Side-chain choices in a nanobody against a DUF3060 protein

An exposed patch of β-strands poses a mixed chemical problem: a binder has to cover nonpolar side chains while replacing the water it strips from nearby backbone groups and charges. The target here, a DUF3060 domain-containing protein from Mycobacteriaceae, offers such a site, with aromatic and aliphatic residues lying beside acidic ones.

Target sequence: MPPGSTFSVSGTHKQVAVYCDECSVNVSGVSNTVEILGNCDTLTVSGVENAVTVDTAVKIGVSGFDNRVTYHSGEPDVSKSGNNNTVQQG

Starting nanobody (VHH): QVQLVESGGGVVQPGRSLRLSCAASGFTFEPFAMGWYRQAPGKQRELVARIIIKTGKINYADSVKGRFTISRDNSKNTMYLQMNSLKPEDTAVYYCAAFTAIRPGLLYAHWGQGTQVTVSS

Folding the sequences together gives this model.
């Protein structure tokens, strides 16, 4: 995904891998698993029981319930709302 | 059909080294990325090392940085993971992964069967 573009994942029980070069990624829906290779500008996760990994991100926003976000390195600006959402380095 | 076959796992003492190999075949086009992931019992699968094929950019997990090195042999379609200074925390099944492009930015993940690495006294 080129810089400035946006990639969106929605639906239920999807397994998706995506390459991001300063793009934005939106994940919504239920029980989706998303592997993001590369560096995001903005990662937004909403919905229920989504699992998302990214190499780095400038901003990470998570809302909804039971979503899990893992970033591998960097110091993202994290915003969390909703219940039982996690954002961790891993 | 894409096939990824890992080898080189085993049981070793802390501080020793292992070299994992991943033999890749069946690609119509060169993969976008290849890498190593690992999964310990009761834990989620985690990135160990990954290389973007076109650019050569490499990402390592912080826990292995400086100890592990990913490399490729372009002539043999083989990827390697050199694991030095092994620790009990490195015990896991190690998987080779390849990511092929479906369309711009969208990838399909291919996984090998895994090879067990056990680091113990």
């Amino acid at each position: 995904m080129p810089p400035g573009s946006t990639f969106s994942v929605s639906g239920t029980h999807k397994q998706v891998a995506v390459y991001c070069d300063e793009c934005s990624v939106n994940v919504s829906g239920v029980s989706n698993t998303v592997e993001i290779l590369g560096n995001c500008d903005t990662l937004t996760v909403s919905g229920v029981e989504n699992a998302v990994t990214v190499d780095t991100a400038v901003k990470i926003g998570v809302s909804g319930f039971d979503n899990r976000v893992t970033y591998h390195s960097g110091e993202p600006d994290v915003s969390k709302s909703g219940n039982n959402n996690t954002v961790q380095q891993g | 059909q894409v096939q990824l076959v890992e080898s080189g796992g085993g049981v070793v003492q802390p501080g020793r080294s292992l070299r994992l190999s991943c033999a890749a075949s069946g690609f119509t086009f060169e993969p976008f990325a290849m890498g190593w992931y690992r999964q310990a019992p009761g834990k989620q699968r985690e990135l160990v090392a990954r290389i973007i094929i076109k650019t050569g950019k490499i990402n390592y997990a912080d826990s292995v940085k400086g100890r592990f090195t990913i490399s490729r042999d372009n002539s043999k379609n083989t990827m390697y993971l050199q694991m030095n200074s092994l620790k009990p925390e490195d015990t896991a099944v190690y998987y080779c992964a390849a990511f092929t492009a479906i369309r711009p930015g969208l990838l399909y993940a291919h996984w090998g069967q895994g090879t067990q690495v056990t680091v113990s006294s």

The structures are predictions, and each effect is judged from a modelled interface, with nothing measured in a laboratory. Numbering runs sequentially along each chain and follows no antibody scheme. Each design makes a substitution in the nanobody and is ranked against the best design so far.

Problem. In CDR3, the binder's Gly105 forms a backbone-to-backbone hydrogen bond with target Tyr19. What does G105L do?

Solution. It gives a predicted loss, so glycine stays. Leu105 keeps the hydrogen bond but adds no steady packing. Glycine may allow a backbone shape that is less comfortable for a residue with a side chain.

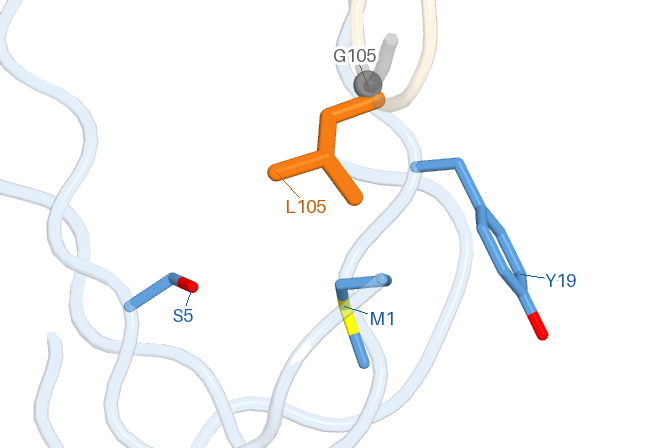
G105L near target Met1, Ser5 and Tyr19, with the old residue in gray, the new one in orange and target residues in blue. Each close-up shows one of several predicted models, with close polar atoms joined by dashes; only those that persist from model to model count as bonds in the text.

Problem. Ala33, in the binder's CDR1, only grazes target Leu37. How does A33G fare?

Solution. The substitution is expected to reduce affinity and is dropped. Gly33 has no consistent contact with the target. The alanine methyl may fill a small gap, or glycine may loosen the loop.

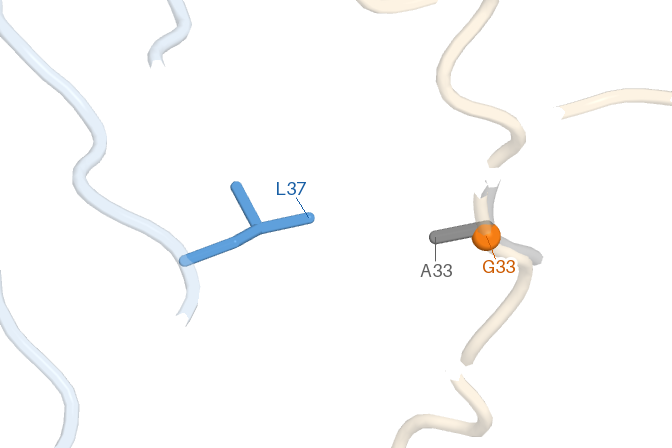
A33G beside target Leu37.

Problem. Phe99 in CDR3 rests against target Ala17 and Leu37. What follows from F99W?

Solution. Predicted affinity is about the same, and Phe99 remains. Trp99 lies against target Leu37 but no longer against Ala17. The position seems to accept a larger aromatic ring without profiting from it.

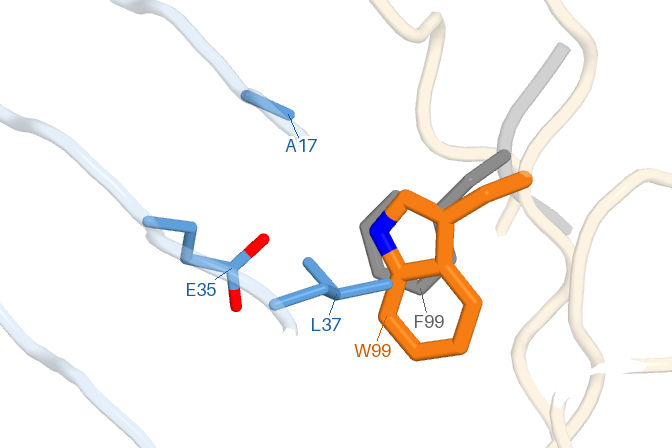
F99W with target Ala17, Glu35 and Leu37.

Problem. Ile52 in CDR2 makes only glancing contact with target Tyr19. What is the effect of I52F?

Solution. This is a predicted gain, and I52F is carried forward. Phe52 packs against target Tyr19 and Leu37. Its longer, flatter side chain probably covers nonpolar surface that isoleucine cannot quite reach.

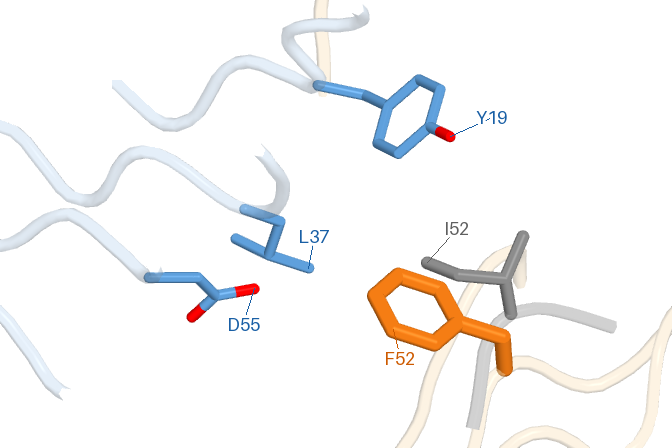
I52F with target Tyr19, Leu37 and Asp55.

Problem. Phe32 in CDR1 leans on target Tyr19. How does F32Y compare?

Solution. A predicted loss follows, and the substitution is set aside. Tyr32 still meets target Tyr19. Elsewhere, binder Arg50, Asn59 and Asp62 gain contacts with target Glu35, Asp55 and Gly90 respectively, while binder Gln44 leaves target Arg68 and Thr70. These mixed changes do not explain the result, though the added hydroxyl may be costly to bury.

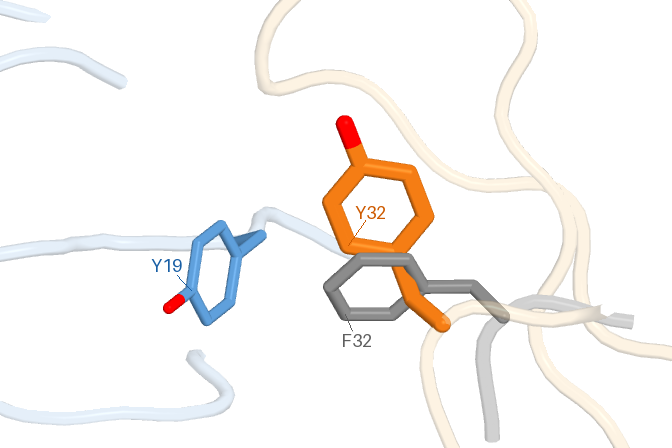
F32Y beside target Tyr19.

Problem. Leu107 in CDR3 shares a backbone hydrogen bond with target Ala17 and nestles among Ala17, Val18, Tyr19 and Leu37. What happens with L107W?

Solution. The predicted loss is large, so leucine stays. No reliable bound arrangement emerges, leaving no new contacts to inspect. The indole is plausibly too bulky for the space that leucine occupies.

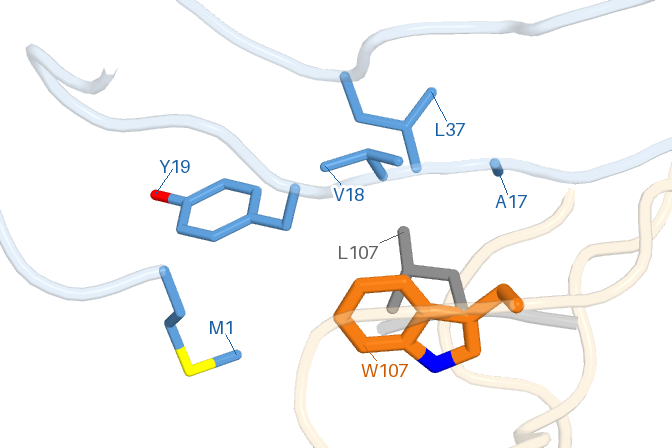
L107W with target Met1, Ala17, Val18, Tyr19 and Leu37.

Problem. Arg50 in CDR2 lies against target Leu37 and forms a salt bridge with target Asp55. What does R50S do?

Solution. It is expected to reduce affinity sharply and is not kept. The binder can no longer be placed on the target with confidence. Short, neutral serine presumably replaces neither the charge of arginine nor the packing of its long stem.

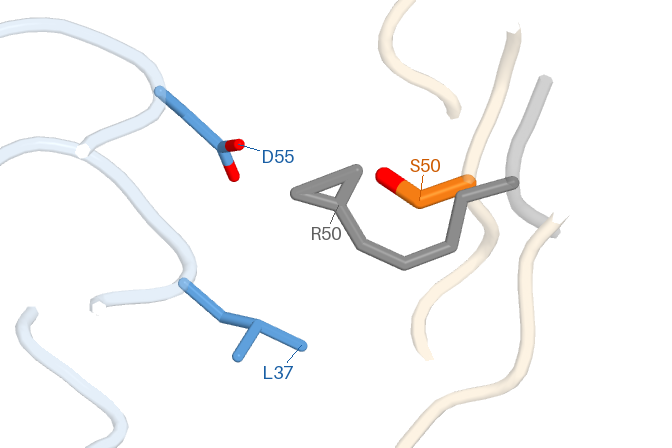
R50S with target Leu37 and Asp55.

Problem. In the best design so far, binder Phe99 touches target Ala17, Glu35 and Leu37. How does F99A fare?

Solution. The result is a large predicted loss, and Phe99 is retained. The variant's position on the target is uncertain. Trimming the ring to a methyl group probably leaves a hollow that either phenylalanine or tryptophan can fill.

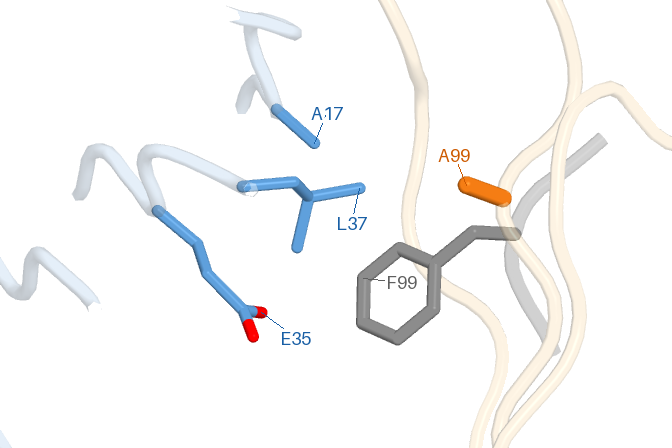
F99A with target Ala17, Glu35 and Leu37.

Problem. Ala109 in CDR3 just brushes target Ala17. What comes of A109T?

Solution. It is expected to enhance affinity, and it joins I52F in the best design so far. Thr109 itself still only brushes target Ala17. Elsewhere, binder Arg50 gains a salt bridge to target Glu35, binder Asn59 meets target Asp55, and binder Asp62 forms a backbone hydrogen bond with target Gly90. Binder Gln44 loses target Arg68 and Thr70, and binder Leu107 loses target Tyr19. The β-branched threonine may steady an extended stretch of CDR3, but much the same rearrangement accompanies F32Y, so these contacts alone cannot explain the gain.

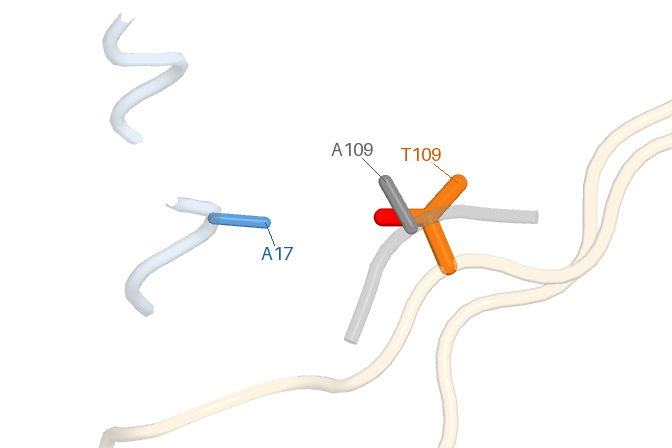
A109T beside target Ala17.

Problem. Binder Leu107 now sits against target Ala17, Val18 and Leu37, with its backbone still hydrogen-bonded to Ala17. What is the effect of L107F?

Solution. The design shows a predicted loss and is left behind. Phe107 keeps the hydrogen bond and touches target Ala17, Val18 and Tyr19, but loses Leu37. The nanobody shifts, bringing its Phe32, Gln44 and Leu106 to target Leu37, Thr70 and Val16 respectively, while its Asn59 and Asp62 part from target Asp55 and Gly90. The ring seems to fit only by displacing the binder.

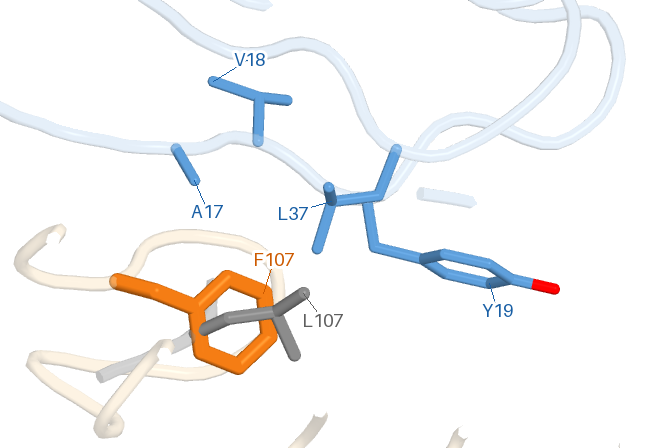
L107F with target Ala17, Val18, Tyr19 and Leu37.

Problem. Starting from the same Leu107, in contact with target Ala17, Val18 and Leu37, what does L107G do?

Solution. It is expected to reduce affinity greatly, and leucine again remains. Gly107 holds the backbone hydrogen bond but none of the packing. The nanobody moves: its Tyr37 and Arg50 let go of target Glu35, while its Phe32 reaches target Leu37 and its Gln44 reaches target Arg68 and Thr70. Taken with the aromatic variants, this suggests that a leucine-sized side chain seats the binder in a way that the hydrogen bond alone cannot.

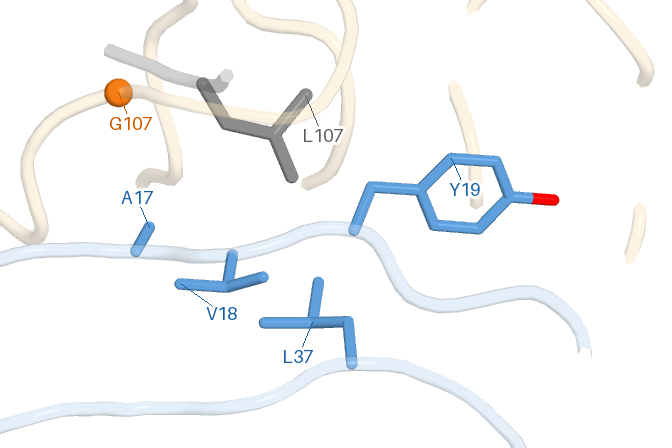
L107G with target Ala17, Val18, Tyr19 and Leu37.

Problem. Binder Phe32 still lies against target Tyr19. How does F32L compare?

Solution. It brings a predicted gain, making F32L/I52F/A109T the best design so far. Leu32 keeps the contact with target Tyr19, which binder Leu107 also regains. Binder Asp62 settles against target Gln89, and binder Phe99 loses touch with target Glu35. A compact nonpolar side chain may let its neighbours gather around Tyr19 more easily than either phenylalanine or tyrosine does.

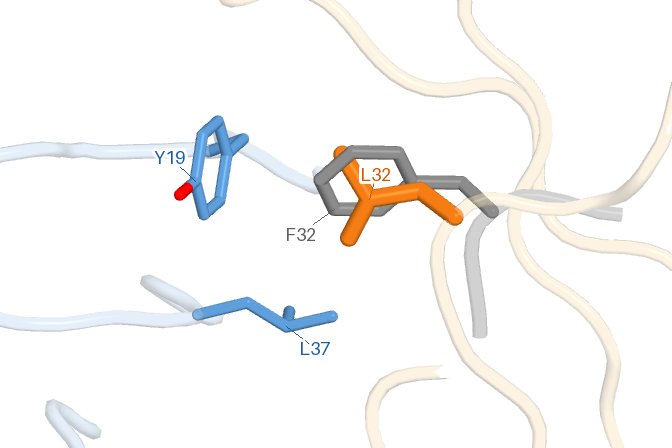
F32L with target Tyr19 and Leu37.

Problem. Binder Phe52 spans target Tyr19 and Leu37. What happens with F52N?

Solution. The substitution is expected to reduce affinity, so Phe52 stays. Asn52 scarcely reaches target Tyr19. Binder Asn59 gains a hydrogen bond to target Asp55, and binder Asp62 loses its packing against target Gln89. Like isoleucine, asparagine appears too short to cover this patch, and its polar amide is probably a poor match as well.

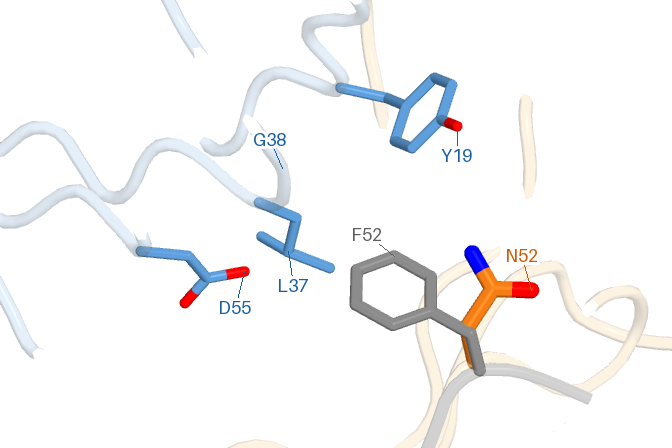
F52N with target Tyr19, Leu37, Gly38 and Asp55.

Problem. With Leu32 and Thr109 now in the binder, its Phe99 contacts target Ala17 and Leu37. What does F99A do in this setting?

Solution. Once more there is a large predicted loss, and the ring is kept. The modelled complex is too uncertain to read contacts from. The intervening substitutions apparently cannot make up for the missing aromatic bulk.

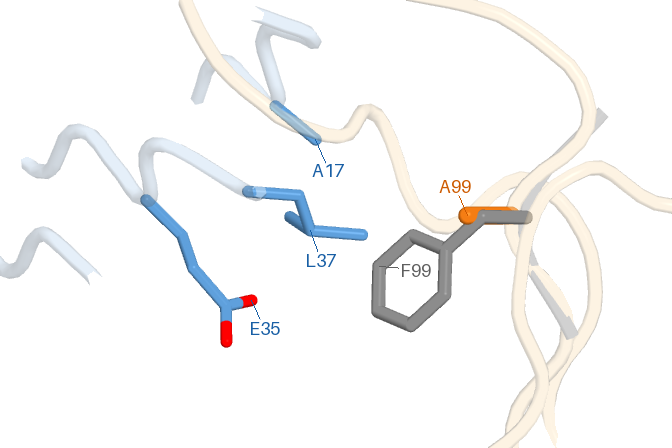
F99A laid onto the earlier design's pose, with target Ala17, Glu35 and Leu37.

Problem. Binder Arg50 now forms salt bridges with target Glu35 and Asp55 and rests on target Leu37. How does R50K fare?

Solution. It is a predicted loss, so arginine remains. Lys50 keeps target Leu37 and Asp55 but loses the bridge to Glu35. Length and positive charge probably explain why lysine avoids the collapse seen with serine, while arginine's broad guanidinium group seems better able to span the acids.

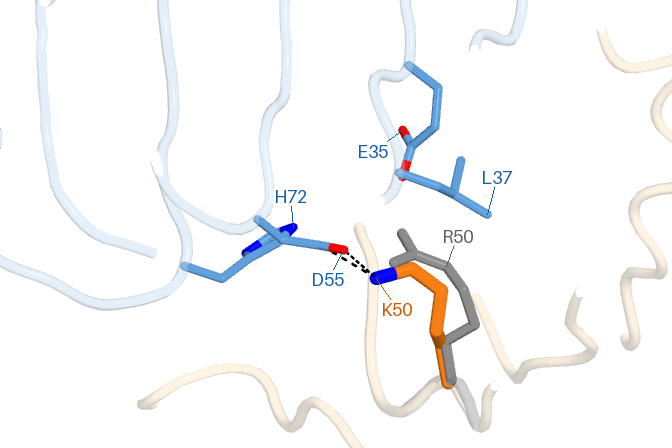
R50K with target Glu35, Leu37, Asp55 and His72.

Problem. Leu106 in CDR3 packs against target Phe7. What follows from L106D?

Solution. The substitution is expected to reduce affinity markedly and is discarded. Asp106 loses target Phe7 and makes only faint contact with target Ala17. A short carboxylate that prefers water is likely a poor partner for a nonpolar ring.

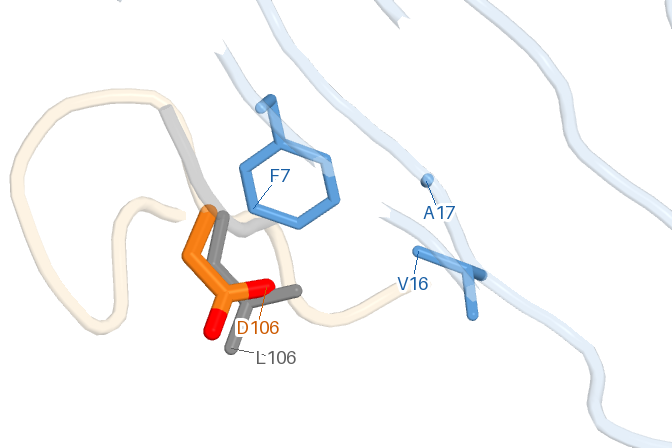
L106D with target Phe7, Val16 and Ala17.

The best design overall is F32L/I52F/A109T. It has a confidently modelled interface and shows a large predicted gain over the starting nanobody.

Final sequence: QVQLVESGGGVVQPGRSLRLSCAASGFTFEPLAMGWYRQAPGKQRELVARIFIKTGKINYADSVKGRFTISRDNSKNTMYLQMNSLKPEDTAVYYCAAFTAIRPGLLYTHWGQGTQVTVSS

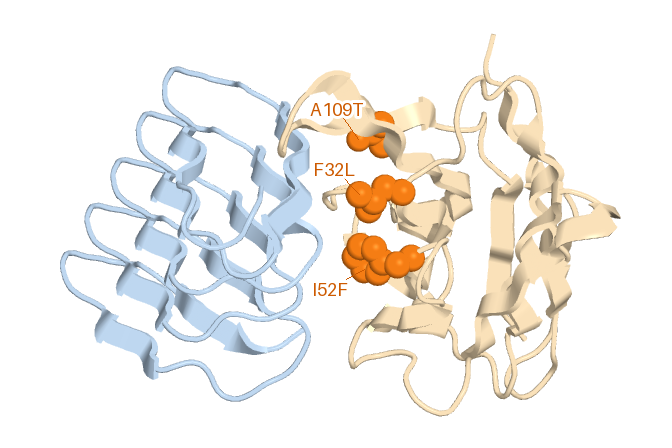
The whole final complex, with the target in pale blue, the binder in pale orange and the side chains of F32L/I52F/A109T as orange spheres.

Against this target, the predictions favor a closely fitted nonpolar cover over its Ala17, Val18, Tyr19 and Leu37. On the binder, that means leucine at 107, an aromatic ring at 99 (phenylalanine and tryptophan do about equally well), phenylalanine at 52 and leucine at 32, with Leu106 covering target Phe7. Binder Gly105 and Leu107 add backbone hydrogen bonds to the target strand. Threonine is favored over alanine at binder position 109, for reasons the contacts leave open.

For the acidic part of the site, the predictions favor arginine at binder position 50, reaching target Glu35 and Asp55. Binder Tyr37, Leu47, Asn59 and Asp62 also contact the target, but their preferences are untested. The binder changes to avoid are those with the largest predicted losses: glycine or tryptophan at 107, alanine at 99, serine at 50 and aspartate at 106. Phe107, Lys50, Asn52, Tyr32, Gly33 and Leu105 in the binder are also expected to reduce affinity, though less severely.